# Fitting a nanobody to a putative flavodoxin

A glutamine stands out from a helix of the target, a putative flavodoxin from Amygdalobacter. Its amide can both give and accept hydrogen bonds, and the framework, CDR2 and CDR3 of the starting nanobody (VHH) all meet it. Every structure and verdict on binding here is a computed prediction, untested by experiment.

Target sequence: MKVSVAYYSETGNTQELADMLTAALQTEGAEVYETAVSDVDSSEFLDSDLLVFATPATGTEEIDQIEMQAFIDDIASQLSGRKVFLCGTFGWGDGEYMQAWQEAMADLGCQFAHEPFTCLESPDDEAEDKLAEIAKELFRSI

Starting nanobody: EVQLVESGGGLVQAGGSLRLSCVASGIIDENGPMAWYRQPPGNERDWVATIIGRGTYYADSVKGRFTVSRDNAKNTLYLQMNSLEPEDTATYYCWDSSLRIWGQGTLVTVSS

Here is the predicted structure of the unmutated complex.
């Protein structure tokens, strides 16, 4: 299974989440392309069985508009029918941005391989355990 | 164009040790995820170990025996293999997740 992971991160929390997910996916035998969204090669990113987007909340209902949303807009015409997993971090609230983001991605035609995952600030041991479980479930659904 | 070149493989008796090296021939993301995989003769490629951020991760079959590390000044990823068993016989490959590239492989043979 080939997986692409693009992340946006200002404080490092979401990069740490992406790193944990990458390690969990590699444990399951996946070949993982993981990079900051600012460095992503769109053709390499799209050449996978699963597309993962990881970004923190911007406020309560938005994602980063400058890098992550711009990347999504750039590849939007190629997302219909694609298997997608969304994850990220938040600094306050309950990760409410993820519902709006999932709806926006569904409008682009994405098929979700799993319910999204969010955690408060820096991911901890509980987040790592949950990501390991999610990776097993993702590997079975693809 | 970056290339990954593995070395340090060879023939070793069971219980012995080897250290594998993977040298990058160009600019790599020093914080990017790198990993070791192995392909036993006639089998699929299996994950062995990952170094990512400040963390290291290991397959259950090698925990406590193998150690992955990197020296960014030398653009080199290492795999220290101790207490080798015949089941560790495989071609070992280096993988860079940020560049999506494989090395050519280095053969390790563990004799009983």
């Amino acid at each position: 299974m080939k997986v692409s992971v693009a992340y946006y991160s200002e404080t490092g929390n979401t990069q740490e989440l992406a790193d944990m997910l990458t390690a969990a996916l590699q444990t399951e035998g996946a070949e993982v392309y993981e990079t900051a969204v600012s460095d992503v090669d769109s053709s390499e990113f799209l050449d996978s069985d699963l597309l993962v987007f990881a970004t923190p909340a911007t406020g309560t209902e938005e994602i980063d508009q400058i890098e992550m949303q711009a990347f999504i807009d750039d590849i939007a015409s190629q997302l219909s029918g694609r298997k997608v997993f969304l994850c990220g971090t938040f600094g306050w609230g309950d990760g409410e941005y993820m519902q709006a983001w999932q709806e926006a991605m569904a409008d682009l035609g994405c098929q979700f391989a799993h319910e999204p995952f969010t955690c408060l600030e820096s991911p901890d041991d509980e987040a790592e355990d949950k990501l390991a479980e999610i990776a097993k479930e993702l590997f079975r659904s693809i | 164009e970056v290339q990954l070149v593995e070395s340090g493989g060879g023939l070793v008796q069971a219980g012995g040790s080897l250290r594998l090296s993977c040298v990058a021939s160009g600019i790599i993301d020093e914080n990017g995820p790198m990993a070791w995989y192995r392909q036993p003769p006639g089998n699929e490629r299996d994950w062995v170990a990952t170094i990512i951020g400040r963390g290291t991760y290991y397959a259950d079959s090698v925990k406590g025996r193998f150690t992955v590390s990197r020296d960014n000044a030398k653009n080199t990823l290492y795999l220290q293999m101790n207490s080798l068993e015949p089941e560790d016989t495989a071609t070992y490959y280096c993988w860079d997740s940020s560049l999506r590239i494989w090395g050519q492989g280095t053969l390790v043979t563990v004799s009983s």

Residues are numbered sequentially along each chain, not by an antibody scheme, and all changes are in the binder. The glutamine is target Q26. Binder W47 rests against it, and binder T50 and S97 form hydrogen bonds with it. CDR2 also covers target D19, T22 and A23 on the same helix, while CDR3 lies along the target strand from E31 to E34.

## S97H

Is there any binding benefit from S97H? None: it is predicted to be a severe liability. In CDR3, binder S97 hydrogen-bonds to target Q26 and the backbone of target V32, and its own backbone pairs with that of target E34. With histidine, the binder has no reliable placement. The ring may be too bulky for this junction of helix and strand.

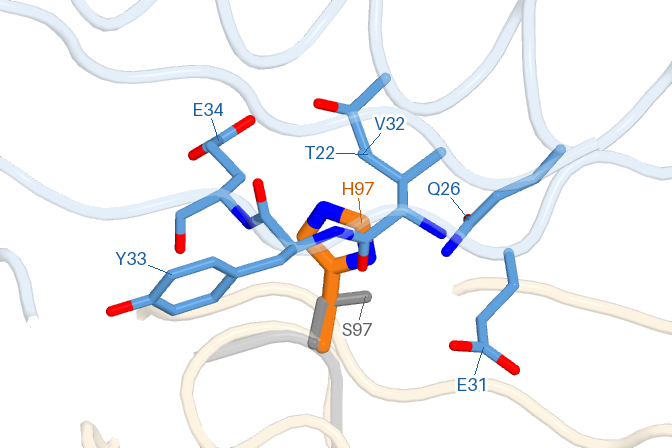
S97H laid onto the earlier pose, with the old side chain gray, the new one orange, and target residues including Q26, V32 and E34 blue. These views use one predicted model apiece and draw its polar contacts as dashes; a bond that most other predictions lack is treated as absent in the text.

## S97E and S98A

Does the candidate with S97E and S98A outperform the starting design at binding? No, it is predicted to underperform badly. Binder S98 only grazes target Y33 and E34, whereas S97 ties the helix to the strand. No convincing complex emerges once both are replaced. A long, negative glutamate near target E31 and E34 is a plausible cause, but the two changes cannot be judged separately.

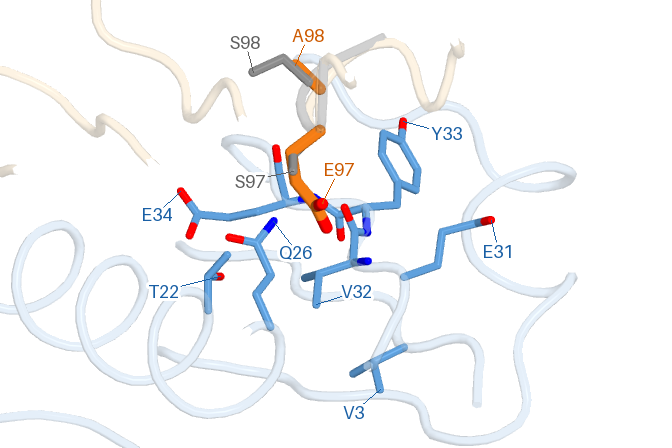
S97E and S98A overlaid on the earlier pose, near target Q26, E31, Y33 and E34.

## S98N

Does S98N compromise recognition of the target? Yes, predicted recognition is badly compromised, and the binder's position becomes uncertain. The serine's faint contact with target Y33 and E34 does not explain so large a loss. Perhaps it helps shape the loop that presents binder S97. The starting design remains the best so far.

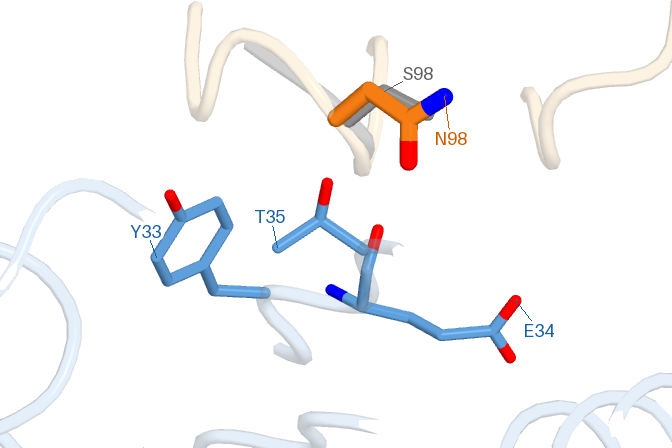
S98N placed on the earlier pose, beside target Y33, E34 and T35.

## G53D and R100K

Do G53D and R100K together damage binding? They don't; predicted binding improves, and both are carried forward. In CDR2, G53 has no steady contact, and the new aspartate just brushes target D19. In CDR3, lysine keeps arginine's packing against target Y33 and its salt bridge to E44, still near the like charge of target K2. It gives up the salt bridge to target E31 and the hydrogen bonds to S48 and the D47 backbone.

Elsewhere, binder T50 gains packing against target A23, binder I52 reaches target M20, and binder R54 forms a salt bridge with target E16. These gains all lie in CDR2, so replacing a flexible glycine may settle that loop, although this candidate cannot assign the credit to either change.

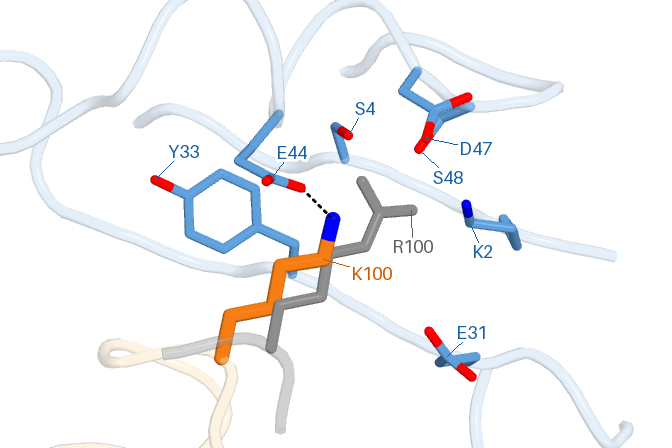
R100K among target K2, E31, Y33, E44, D47 and S48.

## P33R and R54L

Should the candidate with P33R and R54L be a priority to make? No, predicted binding falls steeply. In CDR1, P33 sits against target T22 and E34. In the best design so far, binder R54 forms salt bridges with target E16, D125 and E128 and leans on M20. The candidate has no dependable fit. Leucine cannot pair with acids, and arginine is much larger and more flexible than proline, so either change could be responsible.

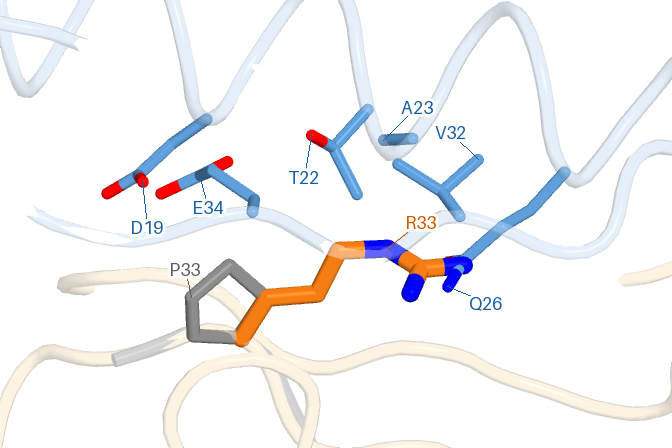
P33R overlaid on the earlier pose, near target T22, Q26 and E34.

## I52V

Does I52V bring any binding benefit? Yes, a predicted benefit. In CDR2, isoleucine lies against target D19 and M20, while valine, one carbon smaller, keeps only D19. Binder T50 also loses its packing against target A23, and binder Y57 its hydrogen bond to target E128. These losses do not explain the gain, though a smaller nonpolar group may seat more easily against the helix. The best design so far now carries I52V, G53D and R100K.

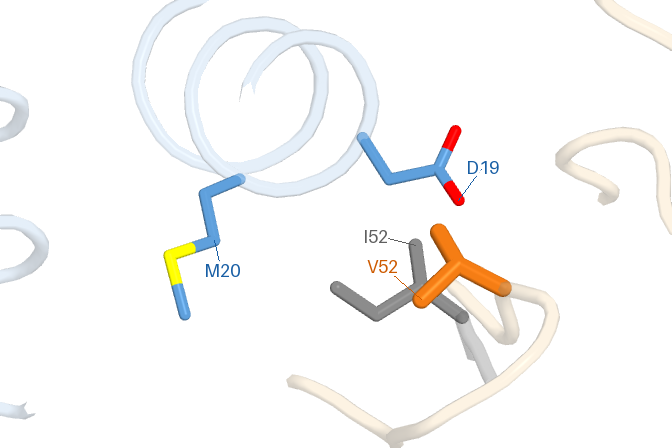
I52V beside target D19 and M20.

## R54P and S97G

Does the candidate with R54P and S97G outperform the best design so far? No, its computed binding is far poorer, with no clear docking arrangement. Proline removes the charge that pairs binder R54 with target E16 and restricts the backbone. Glycine removes the hydroxyl that binder S97 offers to target Q26 and V32. Either loss could account for the result.

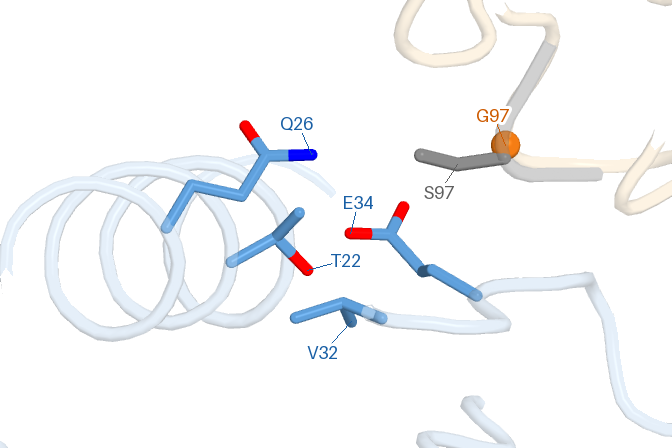
S97G set on the earlier pose, with target T22, Q26, V32 and E34.

## D53K

Is recognition of the target compromised by D53K? Yes, severely, according to the prediction. Binder D53 makes only glancing contact with target Q15 and D19. A lysine might seem a natural partner for that target aspartate, yet the candidate cannot be placed with confidence. Direct contacts leave this unexplained. One possibility is that a positive charge beside binder R54 disturbs CDR2.

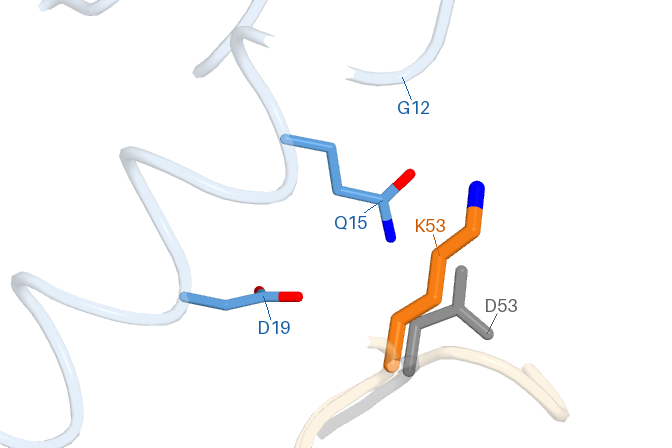
D53K laid over the earlier pose, near target G12, Q15 and D19.

## S97H alongside I52V, G53D and R100K

Does S97H damage binding when added to these three changes? It does; modelled binding suffers greatly. Binder S97 still holds target Q26, V32 and E34 as it does in the starting design, and histidine again leaves the complex unresolved. The changes elsewhere apparently do nothing to accommodate a ring here.

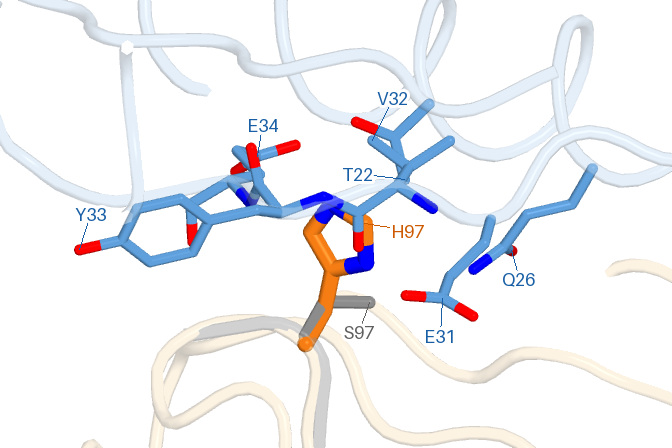
S97H superimposed on the earlier pose, among target T22, Q26, V32 and E34.

## S97N

Does S97N deserve priority when choosing binders to make? No, expected binding drops sharply. Asparagine can form hydrogen bonds, but no trustworthy arrangement shows it taking over serine's links to target Q26 and V32. Its polar atoms lie farther from the backbone, which suggests that reach and geometry matter here as well as polarity.

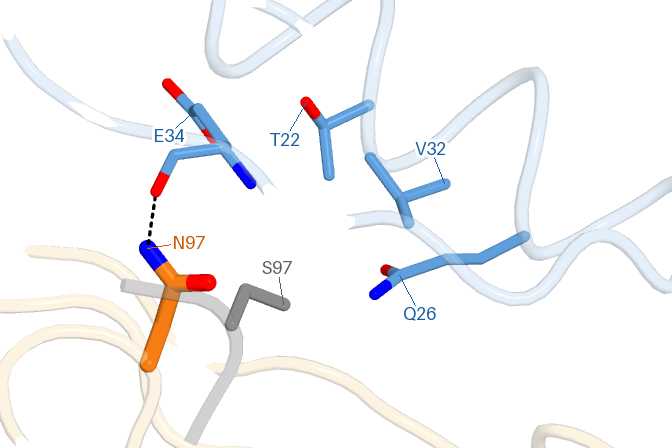
S97N with target T22, Q26, V32 and E34.

## Y57H

Is anything gained in binding from Y57H? Nothing: it is a major predicted liability. In CDR2, Y57 lies against the methyl group of target A23, and with histidine the binding mode is uncertain. Histidine is aromatic too, but its smaller, more polar ring probably covers this nonpolar spot less well.

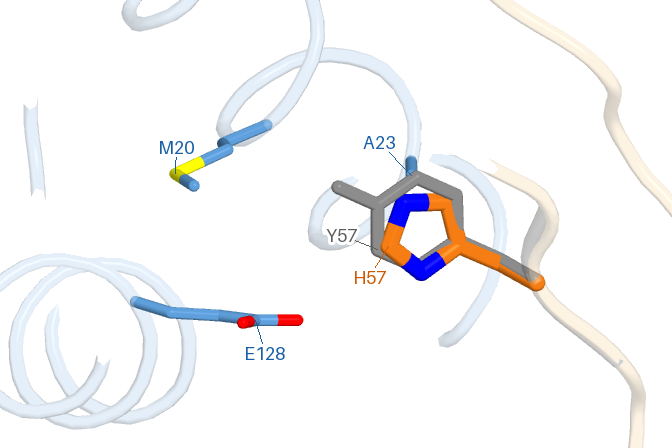
Y57H placed on the earlier pose, near target M20, A23 and E128.

## S97M

Does the S97M candidate bind better than the best design so far? No, it is predicted to bind far worse, and it finds no settled position. Methionine is flexible, but it is also long and largely nonpolar. It likely crowds the junction while offering nothing to replace serine's hydrogen bonds to target Q26 and V32.

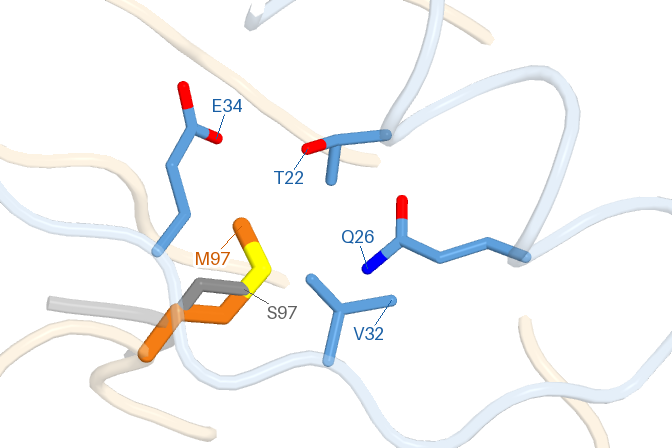
S97M beside target T22, Q26, V32 and E34.

## S97A

Does S97A impair recognition of the target? Yes, computed recognition is greatly impaired, with no credible placement. Alanine is serine without the hydroxyl, so crowding is an unlikely cause, and its backbone could in principle still pair with target E34. This is the clearest evidence that the side chain's hydrogen bonds to target Q26 and V32 matter in themselves.

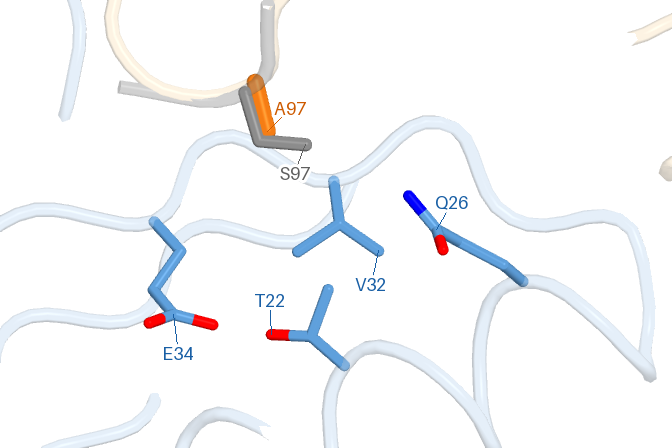
S97A near target T22, Q26, V32 and E34.

## V52T

Is binding harmed by V52T? It is; predicted binding suffers heavily. Binder V52 rests against target D19, whereas the threonine candidate has no well-defined interface. The two side chains have nearly the same shape, with a hydroxyl in place of a methyl. Since isoleucine also supports a complex, the position seems to need nonpolar character, perhaps because a partly buried hydroxyl loses water without finding a partner.

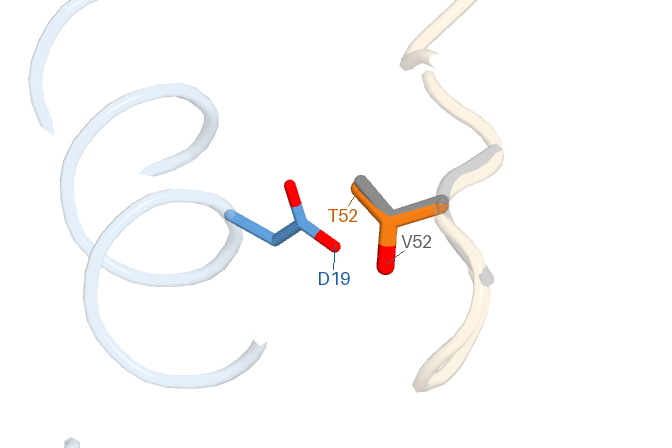
V52T overlaid on the earlier pose, beside target D19.

## N31Y and Y57F

Should N31Y with Y57F move up the list of binders to make? There is no particular reason; predicted binding is about the same, and neither change is kept. In CDR1, tyrosine skims target Q15 just as asparagine does, and binder F57 preserves the packing against target A23. Unless the changes offset each other, the six-membered ring at position 57 appears to matter more than its hydroxyl.

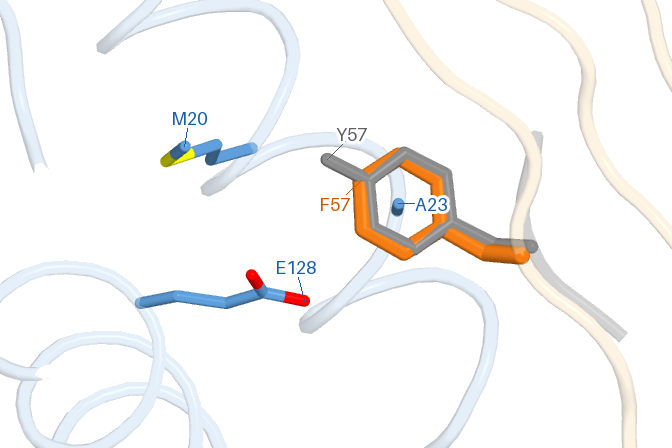
Y57F with target M20, A23 and E128.

## S97D

Does S97D offer any binding advantage? None: the prediction is a large loss, with no reliable bound arrangement. Serine's hydroxyl can donate a hydrogen bond, as a backbone carbonyl like that of target V32 requires, while a charged aspartate side chain can only accept. Its charge may also be unwelcome near target E34.

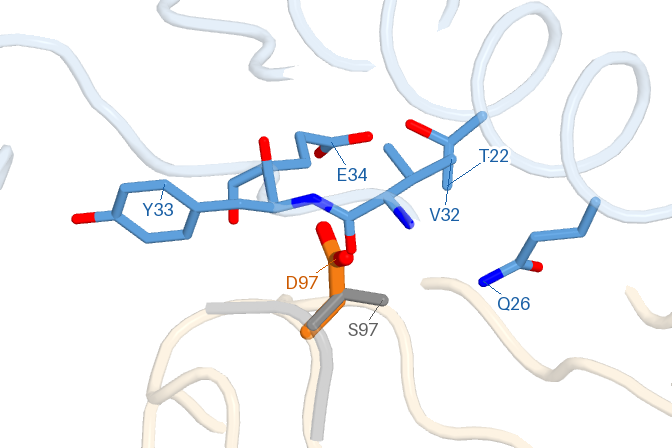
S97D among target T22, Q26, V32, Y33 and E34.

## K100R

Does the K100R candidate outperform the best design so far at binding? Yes, it is predicted to outperform, and the change is kept. Lysine already lies against target Y33 and engages both the charge and the backbone of target E44. Arginine retains these contacts and regains the salt bridge to target E31 and the hydrogen bonds to S48 and the D47 backbone. Its broad guanidinium group can serve several partners at once, which seems to outweigh the nearby positive charge of target K2.

This restores the starting residue, and it suggests that the earlier paired gain comes from G53D, although position 52 differs between the two comparisons.

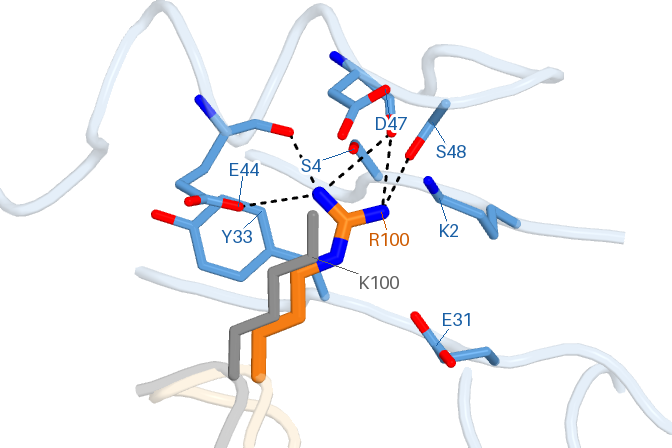
K100R among target K2, E31, Y33, E44, D47 and S48.

## R54Q and R100E

Do R54Q and R100E compromise recognition of the target? Yes, predicted recognition is far poorer, and the binder's placement is in doubt. Glutamine cannot keep the salt bridge from binder R54 to target E16. Glutamate at position 100 puts a negative charge where arginine pairs with target E31 and E44. Repulsion there is a likely contributor, but neither change is tested alone.

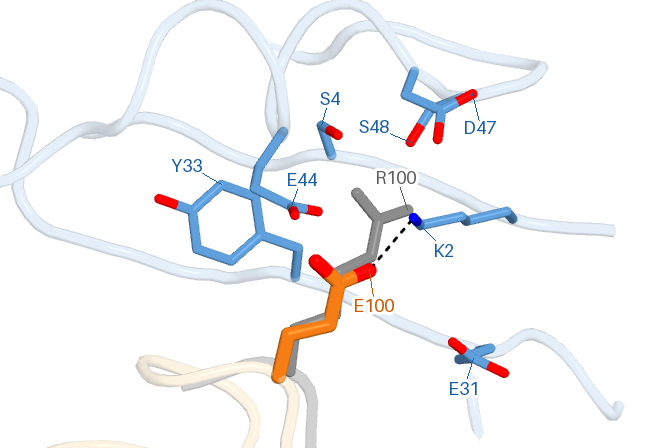
R100E near target K2, E31, Y33, E44, D47 and S48.

## What this target wants from a binder

The best design overall differs from the start by I52V and G53D. It is predicted to bind far better than the starting nanobody, and its interface is modelled with confidence.

Final nanobody: EVQLVESGGGLVQAGGSLRLSCVASGIIDENGPMAWYRQPPGNERDWVATIVDRGTYYADSVKGRFTVSRDNAKNTLYLQMNSLEPEDTATYYCWDSSLRIWGQGTLVTVSS

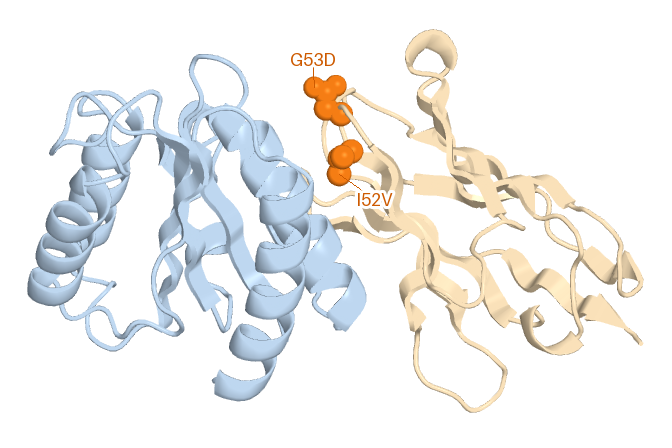
The whole final complex, with the target pale blue, the binder pale orange, and the side chains changed by I52V and G53D as orange spheres.

In CDR3, the predictions favor serine at binder position 97, where a small hydroxyl-bearing side chain links target Q26 to the backbone of the neighboring strand. Every replacement tried, whether smaller, larger or charged, belongs to a much poorer candidate. They also favor keeping serine at 98, and arginine over lysine at 100, facing target E31, Y33, E44, D47 and S48.

In CDR2, they favor a compact nonpolar valine at 52, aspartate at 53, and tyrosine, or probably phenylalanine, at 57 against target A23. Binder R54 supplies a positive partner for target E16, though it is never changed alone. Binder P33, Y37, W47, T50 and W95 complete the modelled interface, and their individual importance is untested.

The predictions argue against a polar threonine at 52, lysine at 53, histidine at 57 and, less directly, an acid at 100. They also call for care at positions that scarcely touch the target, since single changes at binder 53 and 98 are enough to cause a large loss of predicted binding.